The target is the phosphocarrier protein HPr from Collinsella.

Target sequence: MYSKTTTIVNASGLHARPAAVFAKQAGAYESKVTIRNITKASSALDATSMLSIMMLAAKQGDEVEIAAEGADEEKAVDELVQLLEDGCGE

Starting binder sequence: SSEEYREAYREMAKFIKRKIRDKELKREVIKALKKNIGDKKALKQLIEFIKENYGELFEDPTDEEADRRILDRFERFLDREQ

Computed backbone of the complex, before any changes:
């Protein structure tokens, strides 16, 4: 298992469009990927589900943890953290 | 019944495919519906989030009231016991 934390940069947080972008990319890995909102003390949720990502209620400045378990776990976490730091295309 | 549920799910999926034009948003919403088939509570939460994000998800708001009634109908179906 491999994990990293990062800070949400999107001015409106992980609303529907960035949530969809993130979920799409998270679904492209072999590993099981989860995300949780550390700032709001959420449980770890399925990162490949747009519903789960929106349920995080992650706002700009919140700290989130991306975790993955599988053959490509390090690639998955590193790339998804970068996607979040890039603002999921916003 | 199980078949009634599958039919309601298919009709909601068809509605989403028709109304959401952005291919990525459509695909991710459909994926969320599929991943939560059989979990009525999660599907209800998904419908609530769709309603909360209507303007972002549905590009043509011409029939917003009718769209919301369709979403409400599915939500009420999820609340019923079979």
């Amino acid at each position: 298992m491999y994990s990293k934390t990062t800070t949400i940069v999107n001015a409106s947080g992980l609303h529907a469009r960035p949530a969809a972008v993130f979920a799409k990319q998270a679904g492209a890995y072999e590993s099981k990927v989860t995300i949780r909102n550390i700032t709001k003390a959420s449980s770890a949720l399925d990162a490949t589900s747009m519903l789960s990502i929106m349920m995080l209620a992650a706002k700009q400045g919140d700290e989130v943890e991306i975790a993955a378990e599988g053959a490509d776990e390090e690639k998955a976490v590193d790339e998804l953290v970068q996607l979040l730091e890039d603002g999921c295309g916003e | 019944s199980s078949e009634e549920y599958r039919e309601a799910y298919r009709e909601m999926a068809k509605f989403i495919k028709r109304k959401i034009r952005d291919k990525e948003l459509k695909r991710e919403v459909i994926k969320a519906l599929k991943k939560n088939i059989g979990d009525k509570k999660a599907l209800k939460q998904l419908i609530e989030f769709i309603k909360e994000n209507y303007g972002e998800l549905f590009e043509d708001p011409t029939d917003e009231e009718a769209d919301r009634r369709i979403l409400d109908r599915f939500e009420r179906f999820l609340d019923r016991e079979q």

Every structure and binding effect described here is a computational prediction, not a measurement.

## Mutant 1: E56T

If the starting binder, the first reference, is edited by E56T, it is predicted to bind less strongly. Glu56, on binder helix 3, hydrogen-bonds to the target's His15 and Arg17 backbone and lies against His15 and Ala16. The mutant cannot be placed reliably on the target. Threonine is short and uncharged, and probably cannot reach these partners.

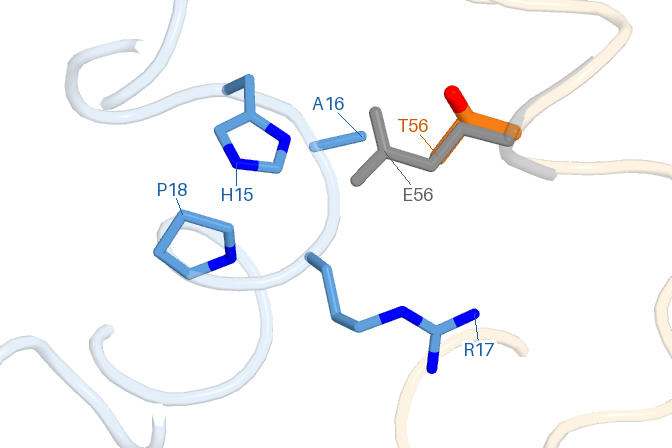
E56T is overlaid on the reference pose near His15, Ala16 and Arg17, with the old side chain gray, the new one orange and target residues blue. These views use one predicted model apiece and draw its polar contacts as dashes; the description keeps to bonds found in a majority of the models.

## Mutant 2: E28I and K35N

The pair E28I and K35N is likely a setback for predicted binding. On binder helix 2, Glu28 rests against the target's Ala20, Lys24 and Met50, while Lys35 forms a salt bridge with Asp46 and a hydrogen bond to Thr48. No dependable complex emerges for the mutant. Both mutations remove a charge and shorten a side chain, so either could be responsible.

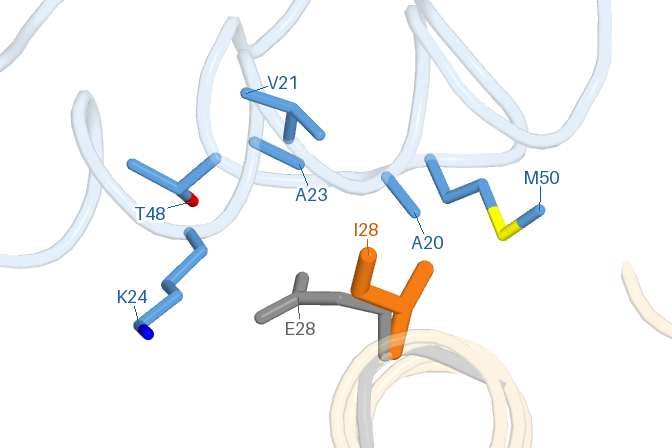
E28I is overlaid on the reference pose near the target's Ala20, Lys24 and Met50.

## Mutant 3: F49V

Under F49V, predicted binding is far better, and this mutant becomes the reference. Phe49, on binder helix 3, contacts the target's Leu51, Met54 and Met55; valine keeps only the methionines, and the binder shifts. Its Leu25 moves from Arg17 to Met50 and Leu51, and its Glu28 gains a hydrogen bond to Ser49. Binder Asp22 loses its salt bridge to Arg17, and binder Glu24 no longer rests against Lys24. The smaller side chain plausibly lets helix 2 settle onto the target's hydrophobic patch.

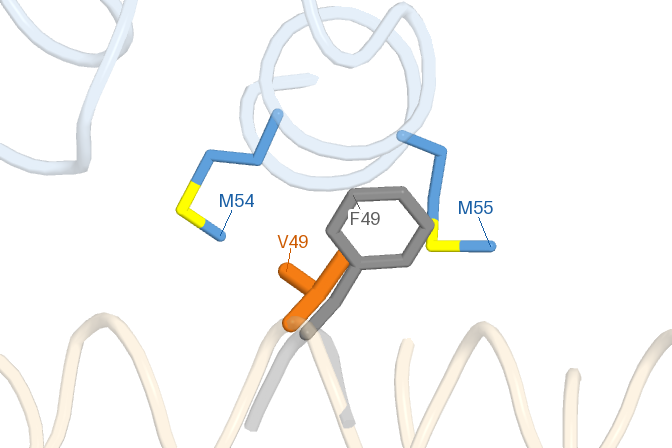
F49V is shown beside the target's Met54 and Met55, with the old binder overlaid on the new pose.

## Mutant 4: Q45I and E56Q

When Q45I and E56Q are introduced into the reference, predicted binding declines sharply. Binder Gln45, on helix 3, only grazes the target's Met55, whereas Glu56 still hydrogen-bonds to His15 and the Arg17 backbone. The mutant's placement is uncertain. Glutamine keeps glutamate's length but not its charge, which suggests that the charge matters, although Q45I may also contribute.

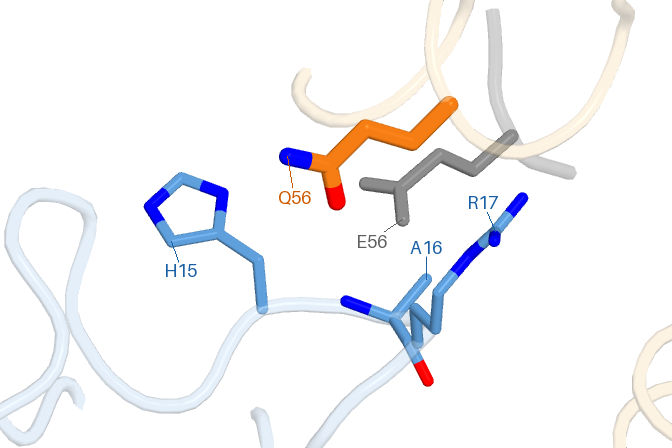
E56Q is shown with the target's His15, Ala16 and Arg17.

## Mutant 5: E28Q

With E28Q, the binder's predicted affinity falls steeply. In the reference, Glu28 hydrogen-bonds to the target's Ser49 and lies against Ser49 and Leu51. Gln28 instead meets Ala20 and Met50 in a shifted pose, where binder Val29 loses Leu51 and binder Leu57 gains contact with Ala16. Because the shape hardly changes, the carboxylate itself, a stronger hydrogen-bond acceptor than an amide, seems to hold helix 2 in position.

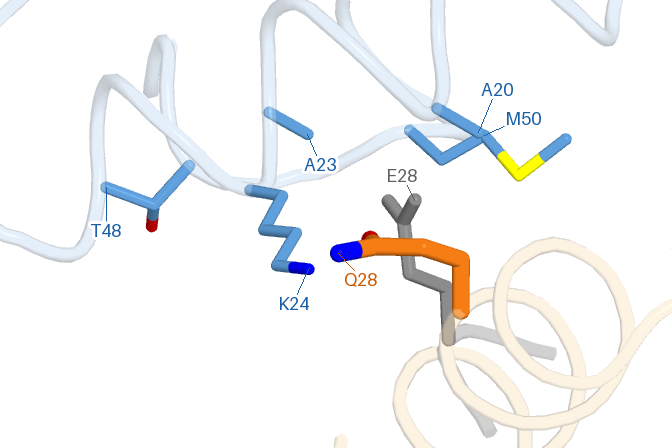
E28Q is shown near the target's Ala20 and Met50, with the old binder overlaid on the new pose.

## Mutant 6: L46M and L57F

According to the prediction, L46M and L57F make the binder far worse at holding the target. On binder helix 3, Leu46 sits against the target's Leu51, and Leu57 just brushes Ala16 and Met50. The mutant has no trustworthy docked structure. Both replacements are hydrophobic, so the trouble may be shape, from either the flexible methionine or the bulkier ring.

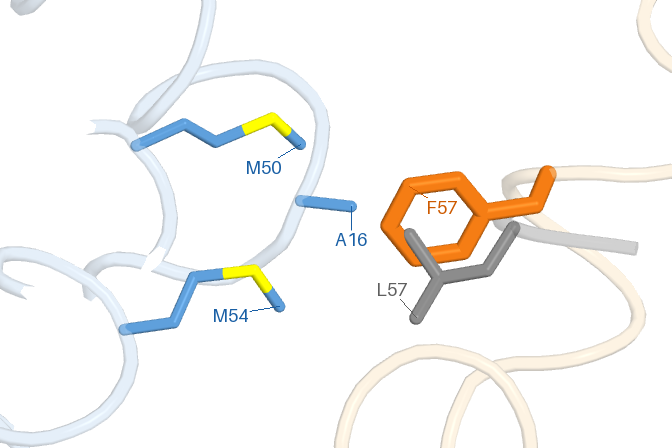
L57F is shown with the target's Ala16, Met50 and Met54.

## Mutant 7: A32D and L46P

If the reference is edited by A32D and L46P, it is expected to bind far less strongly. Binder Ala32, on helix 2, lightly touches the target's Leu51, and Leu46 contacts it more fully. The model finds no convincing arrangement for the mutant. Aspartate brings a charge to a hydrophobic surface and proline tends to disrupt helices; either could explain the loss.

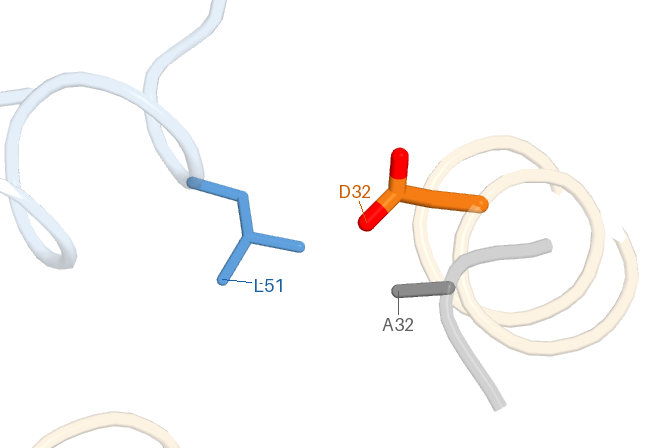
A32D is overlaid on the reference pose beside the target's Leu51.

## Mutant 8: V29R and N53L

Together, V29R and N53L are likely a major setback for modelled binding. Binder Val29, on helix 2, contacts the target's Leu51, while Asn53, on helix 3, lies against Ala16 and hydrogen-bonds to its backbone. How the mutant would dock is unresolved. Arginine puts a long, charged group in a nonpolar contact, and leucine's side chain cannot form hydrogen bonds, but their effects cannot be separated.

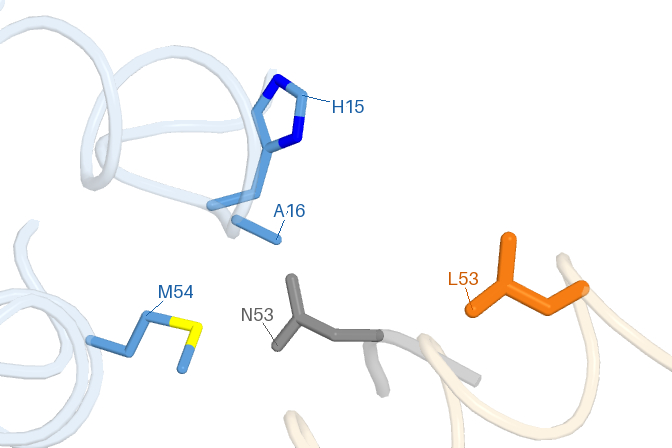
N53L is overlaid on the reference pose near the target's His15, Ala16 and Met54.

## Mutant 9: A32F and E81A

Under A32F and E81A, predicted binding is better, and both carry forward into the reference. Where binder Ala32 scarcely reaches the target's Leu51, Phe32 covers Leu51 and Met55. New hydrogen bonds also run from binder Glu28 to the Met50 and Leu51 backbone, and from Gln45 to the Met55 backbone. Position 81, on helix 4, has no lasting target contact with either residue. Fuller coverage of the hydrophobic patch is a plausible cause, though neither mutation is tested alone.

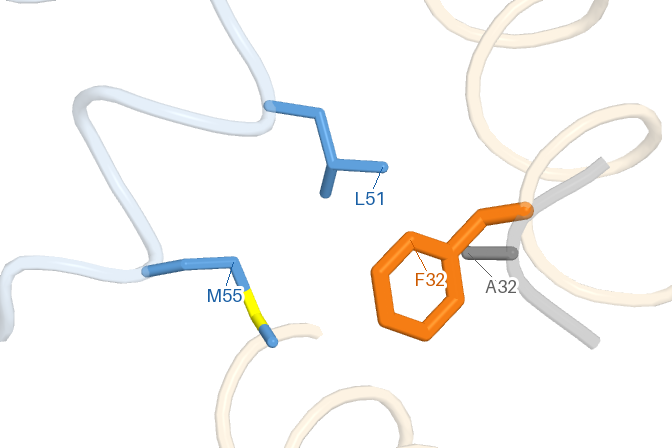
A32F is shown with the target's Leu51 and Met55.

## Mutant 10: N53Q and E56L

When N53Q and E56L enter the reference, computed binding declines greatly. Binder Gln53 keeps asparagine's hydrogen bond to the target's Ala16 backbone and adds contact with His15. Leu56 touches only His15, giving up glutamate's hydrogen bonds, its contact with Ala16 and its salt bridge to Arg17 in this reference. Binder Gln45 also loses Met55. The missing polar bonds at 56 are the likelier cause, but the longer side chain at 53 may share the blame.

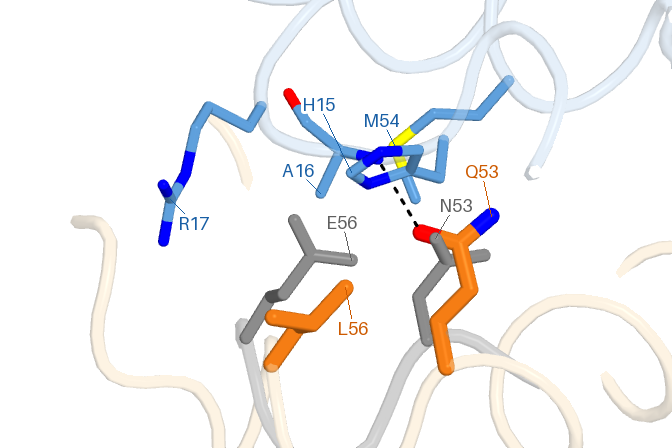
E56L and N53Q are shown with the target's His15, Ala16, Arg17 and Met54.

## Mutant 11: E48Q and D72N

With E48Q and D72N, predicted affinity holds about steady, and the reference stays. Neither binder position, on helices 3 and 4 respectively, contacts the target consistently before or after. Binder Leu46 loses its contact with the target's Leu51 at no evident cost. These charges appear dispensable, presumably because they have no partner across the interface.

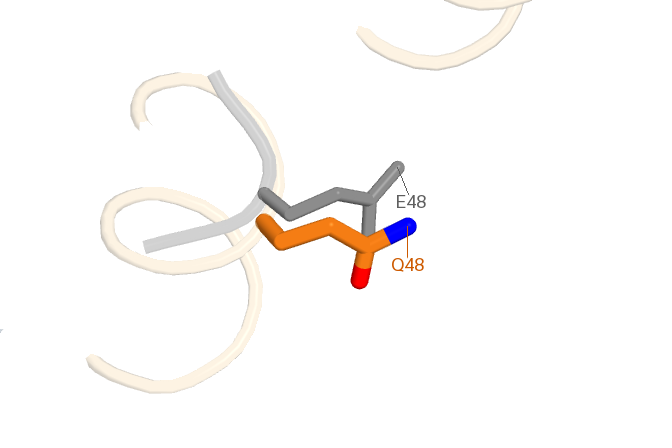
E48Q is shown with no target residue close enough to draw.

## Mutant 12: E24R and I50L

According to the prediction, E24R and I50L make the binder better at holding the target, and both join the reference. Binder Glu24, on helix 2, has no persistent target contact in the current pose, but Arg24 hydrogen-bonds to the backbone of the target's Thr48. Position 50, on helix 3, stays out of contact, and Glu28 loses its bond to the Met50 backbone. Arginine's reach and hydrogen-bond donors suit the Thr48 loop, although I50L could also help from within the binder.

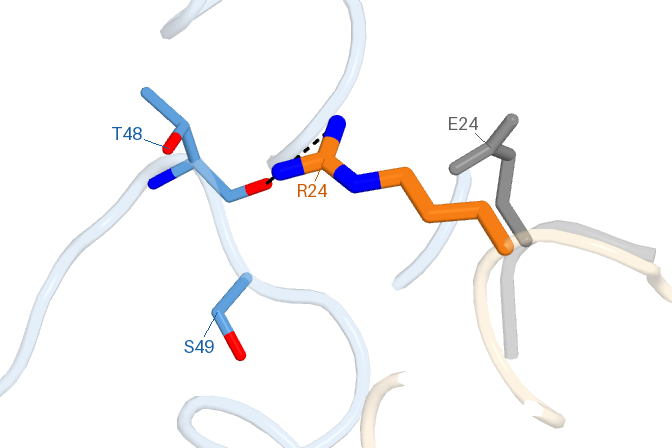
E24R is shown with the target's Thr48 and Ser49.

## Mutant 13: V49L

If V49L is made in the reference, the binder is predicted to bind less strongly. Leu49 keeps valine's contacts with the target's Met54 and Met55 and adds Leu51, while binder Glu52 loses a salt bridge to Lys59. Phenylalanine at 49 also reaches Leu51 and also fares worse than valine. Extra bulk here probably interferes with how the neighboring side chains seat.

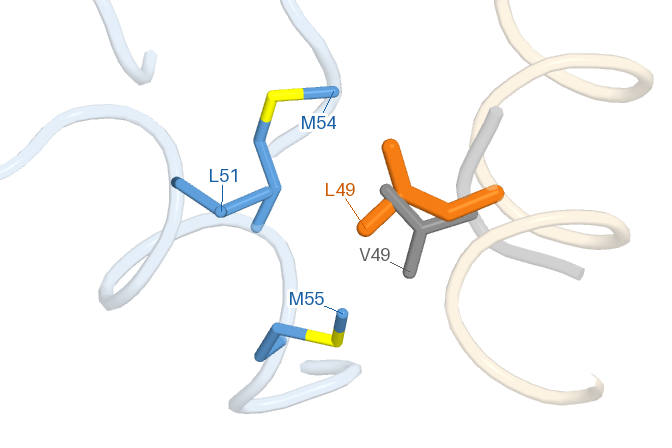
V49L is shown with the target's Leu51, Met54 and Met55.

## Mutant 14: I37P and E75Q

The combination of I37P and E75Q is likely a large setback for predicted binding. Binder positions 37, in a loop, and 75, on helix 4, make no regular target contact in either form. Binder Glu28 regains its bond to the target's Met50 backbone, and Gln45 loses its bond to the Met55 backbone. These contacts do not explain so large a drop; proline may distort the loop between the binding helices.

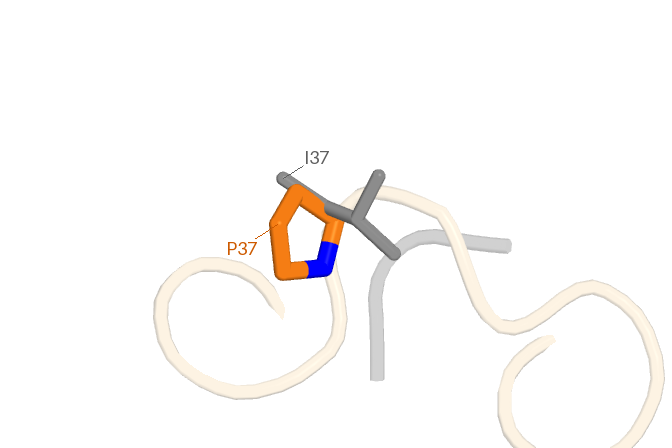
I37P is shown with no target residue near enough to draw.

## Mutant 15: E7R

Under E7R, modelled binding is essentially unaffected, and the reference is unchanged. Neither glutamate nor arginine at this position on binder helix 1 engages the target. Even a charge reversal is tolerated, probably because it lies away from the interface.

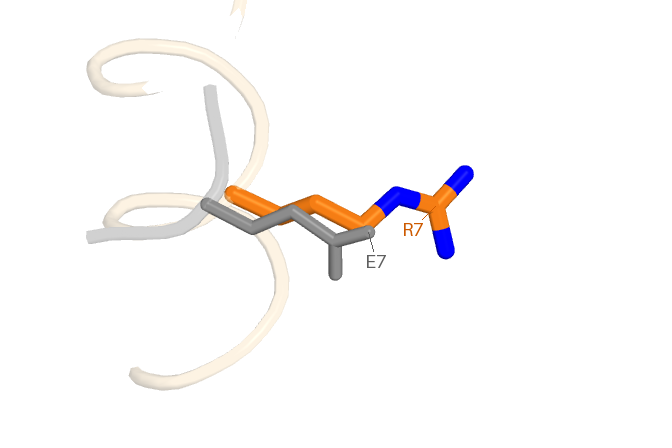
E7R is shown without any target residue in drawing range.

## Mutant 16: R24K and L46P

When R24K and L46P are introduced, predicted binding declines. Binder Lys24 keeps arginine's hydrogen bond to the target's Thr48 backbone. Pro46 only skims Leu51 and Met55, which Leu46 contacts fully. Binder Gln45 loses its bond to the Met55 backbone, and Glu52 its salt bridge to Lys59. Proline is the stronger suspect, since it reduces hydrophobic contact and may bend helix 3, but it is never tested alone.

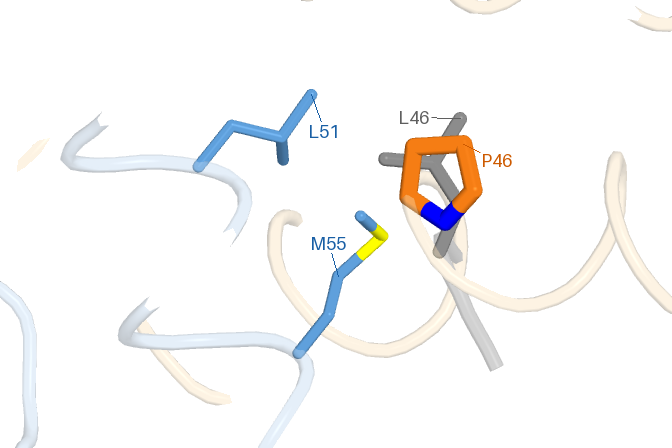
L46P is shown with the target's Leu51 and Met55.

## Mutant 17: E52D

With E52D, the binder's computed affinity holds roughly steady, so the reference stands. Glu52, on binder helix 3, forms a salt bridge with the target's Lys59, which the shorter aspartate does not maintain. Binder Glu28 also loses its bond to the Leu51 backbone. The salt bridge therefore seems to add little, and its loss is unlikely to explain the declines in mutants 13 and 16.

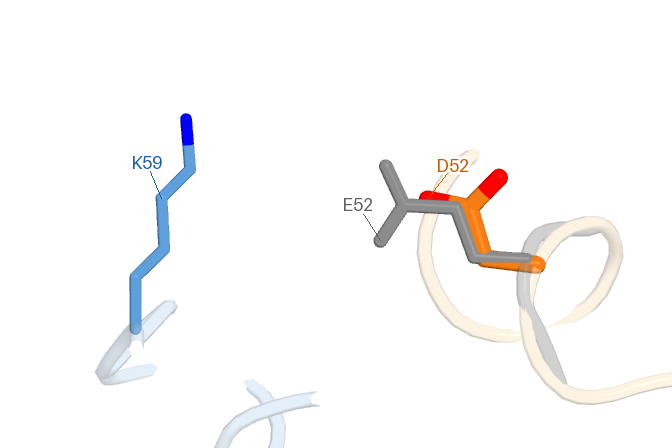
E52D is shown with the target's Lys59.

## Mutant 18: V49D and N53F

According to the prediction, V49D and N53F leave the binder far worse at holding the target. In the reference, binder Val49 nestles against the target's Met54 and Met55, and Asn53 touches Ala16 and hydrogen-bonds to its backbone. The mutant yields no credible binding mode. Aspartate would put a charge against the methionines, while phenylalanine would replace a small polar group with a bulky ring. Either could be enough.

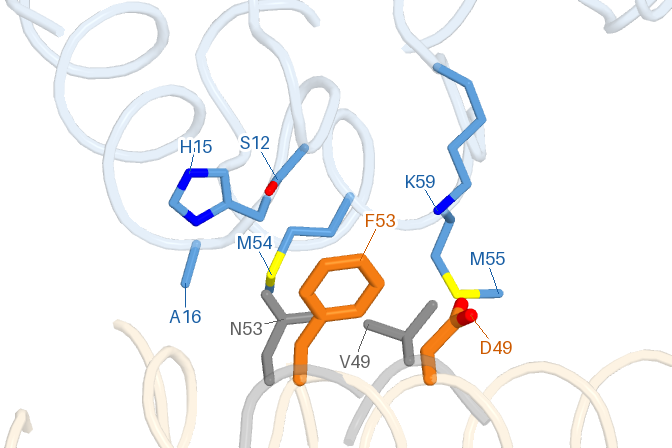
N53F and V49D are overlaid on the reference pose near the target's His15, Ala16, Met54 and Met55.

## Mutant 19: Q45E and E56F

If the reference is edited by Q45E and E56F, it is expected to bind less strongly, so neither is kept. Binder Glu45 only grazes the target's Met55 and lacks glutamine's hydrogen bond to its backbone. Phe56 lies against Ala16, Arg17, Ala20 and Met50, but loses the bonds to His15 and the Arg17 backbone. Binder Arg24 gains a bond to Thr48, while Leu25 loses Met54, Leu46 loses Leu51, and Glu28 loses its bond to the Leu51 backbone. The ring's nonpolar contacts apparently do not offset the combined losses.

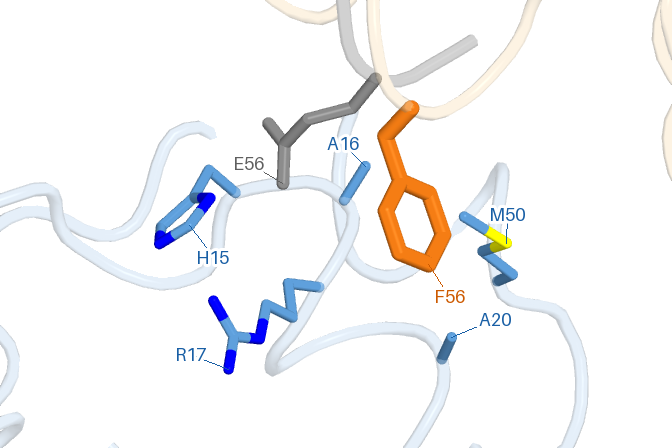
E56F is shown with the target's His15, Ala16, Arg17, Ala20 and Met50.

## The final design and what HPr favors

The best design is mutant 12, which carries E24R, A32F, F49V, I50L and E81A. It is predicted to bind far better than the starting binder, and its interface is modelled with confidence.

Final binder sequence: SSEEYREAYREMAKFIKRKIRDKRLKREVIKFLKKNIGDKKALKQLIEVLKENYGELFEDPTDEEADRRILDRFERFLDRAQ

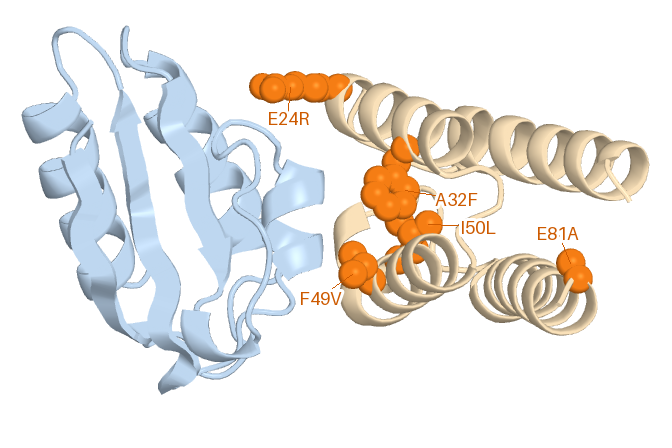
The final complex shows the target in pale blue and the binder in pale orange, with side chains that differ from the start as orange spheres.

The predictions favor a fitted hydrophobic surface over the target's Met50, Leu51, Met54 and Met55, supplied by binder Leu25, Val29, Phe32, Leu46 and Val49. Size matters by position: valine does better than leucine or phenylalanine at 49, whereas a large ring at 32 accompanies a predicted gain.

Around that patch, they favor glutamate at binder position 28, bonding to the target's Ser49, and at 56, bonding to His15 and the Arg17 backbone. Both positions have single mutations supporting that preference. Evidence from paired mutations also favors Asn53 at the Ala16 backbone, Leu57 beside Ala16, Gln45 at the Met55 backbone, and a long hydrogen-bond donor such as Arg24 at the Thr48 backbone.

The predictions argue against neutralizing Glu28 or Glu56 and against adding bulk at 49. Less directly, they argue against charges at 29, 32 or 49, larger residues at 53, and proline at 37 or 46. Binder positions 7, 48, 52 and 72 tolerate the mutations tried, with little change in predicted binding.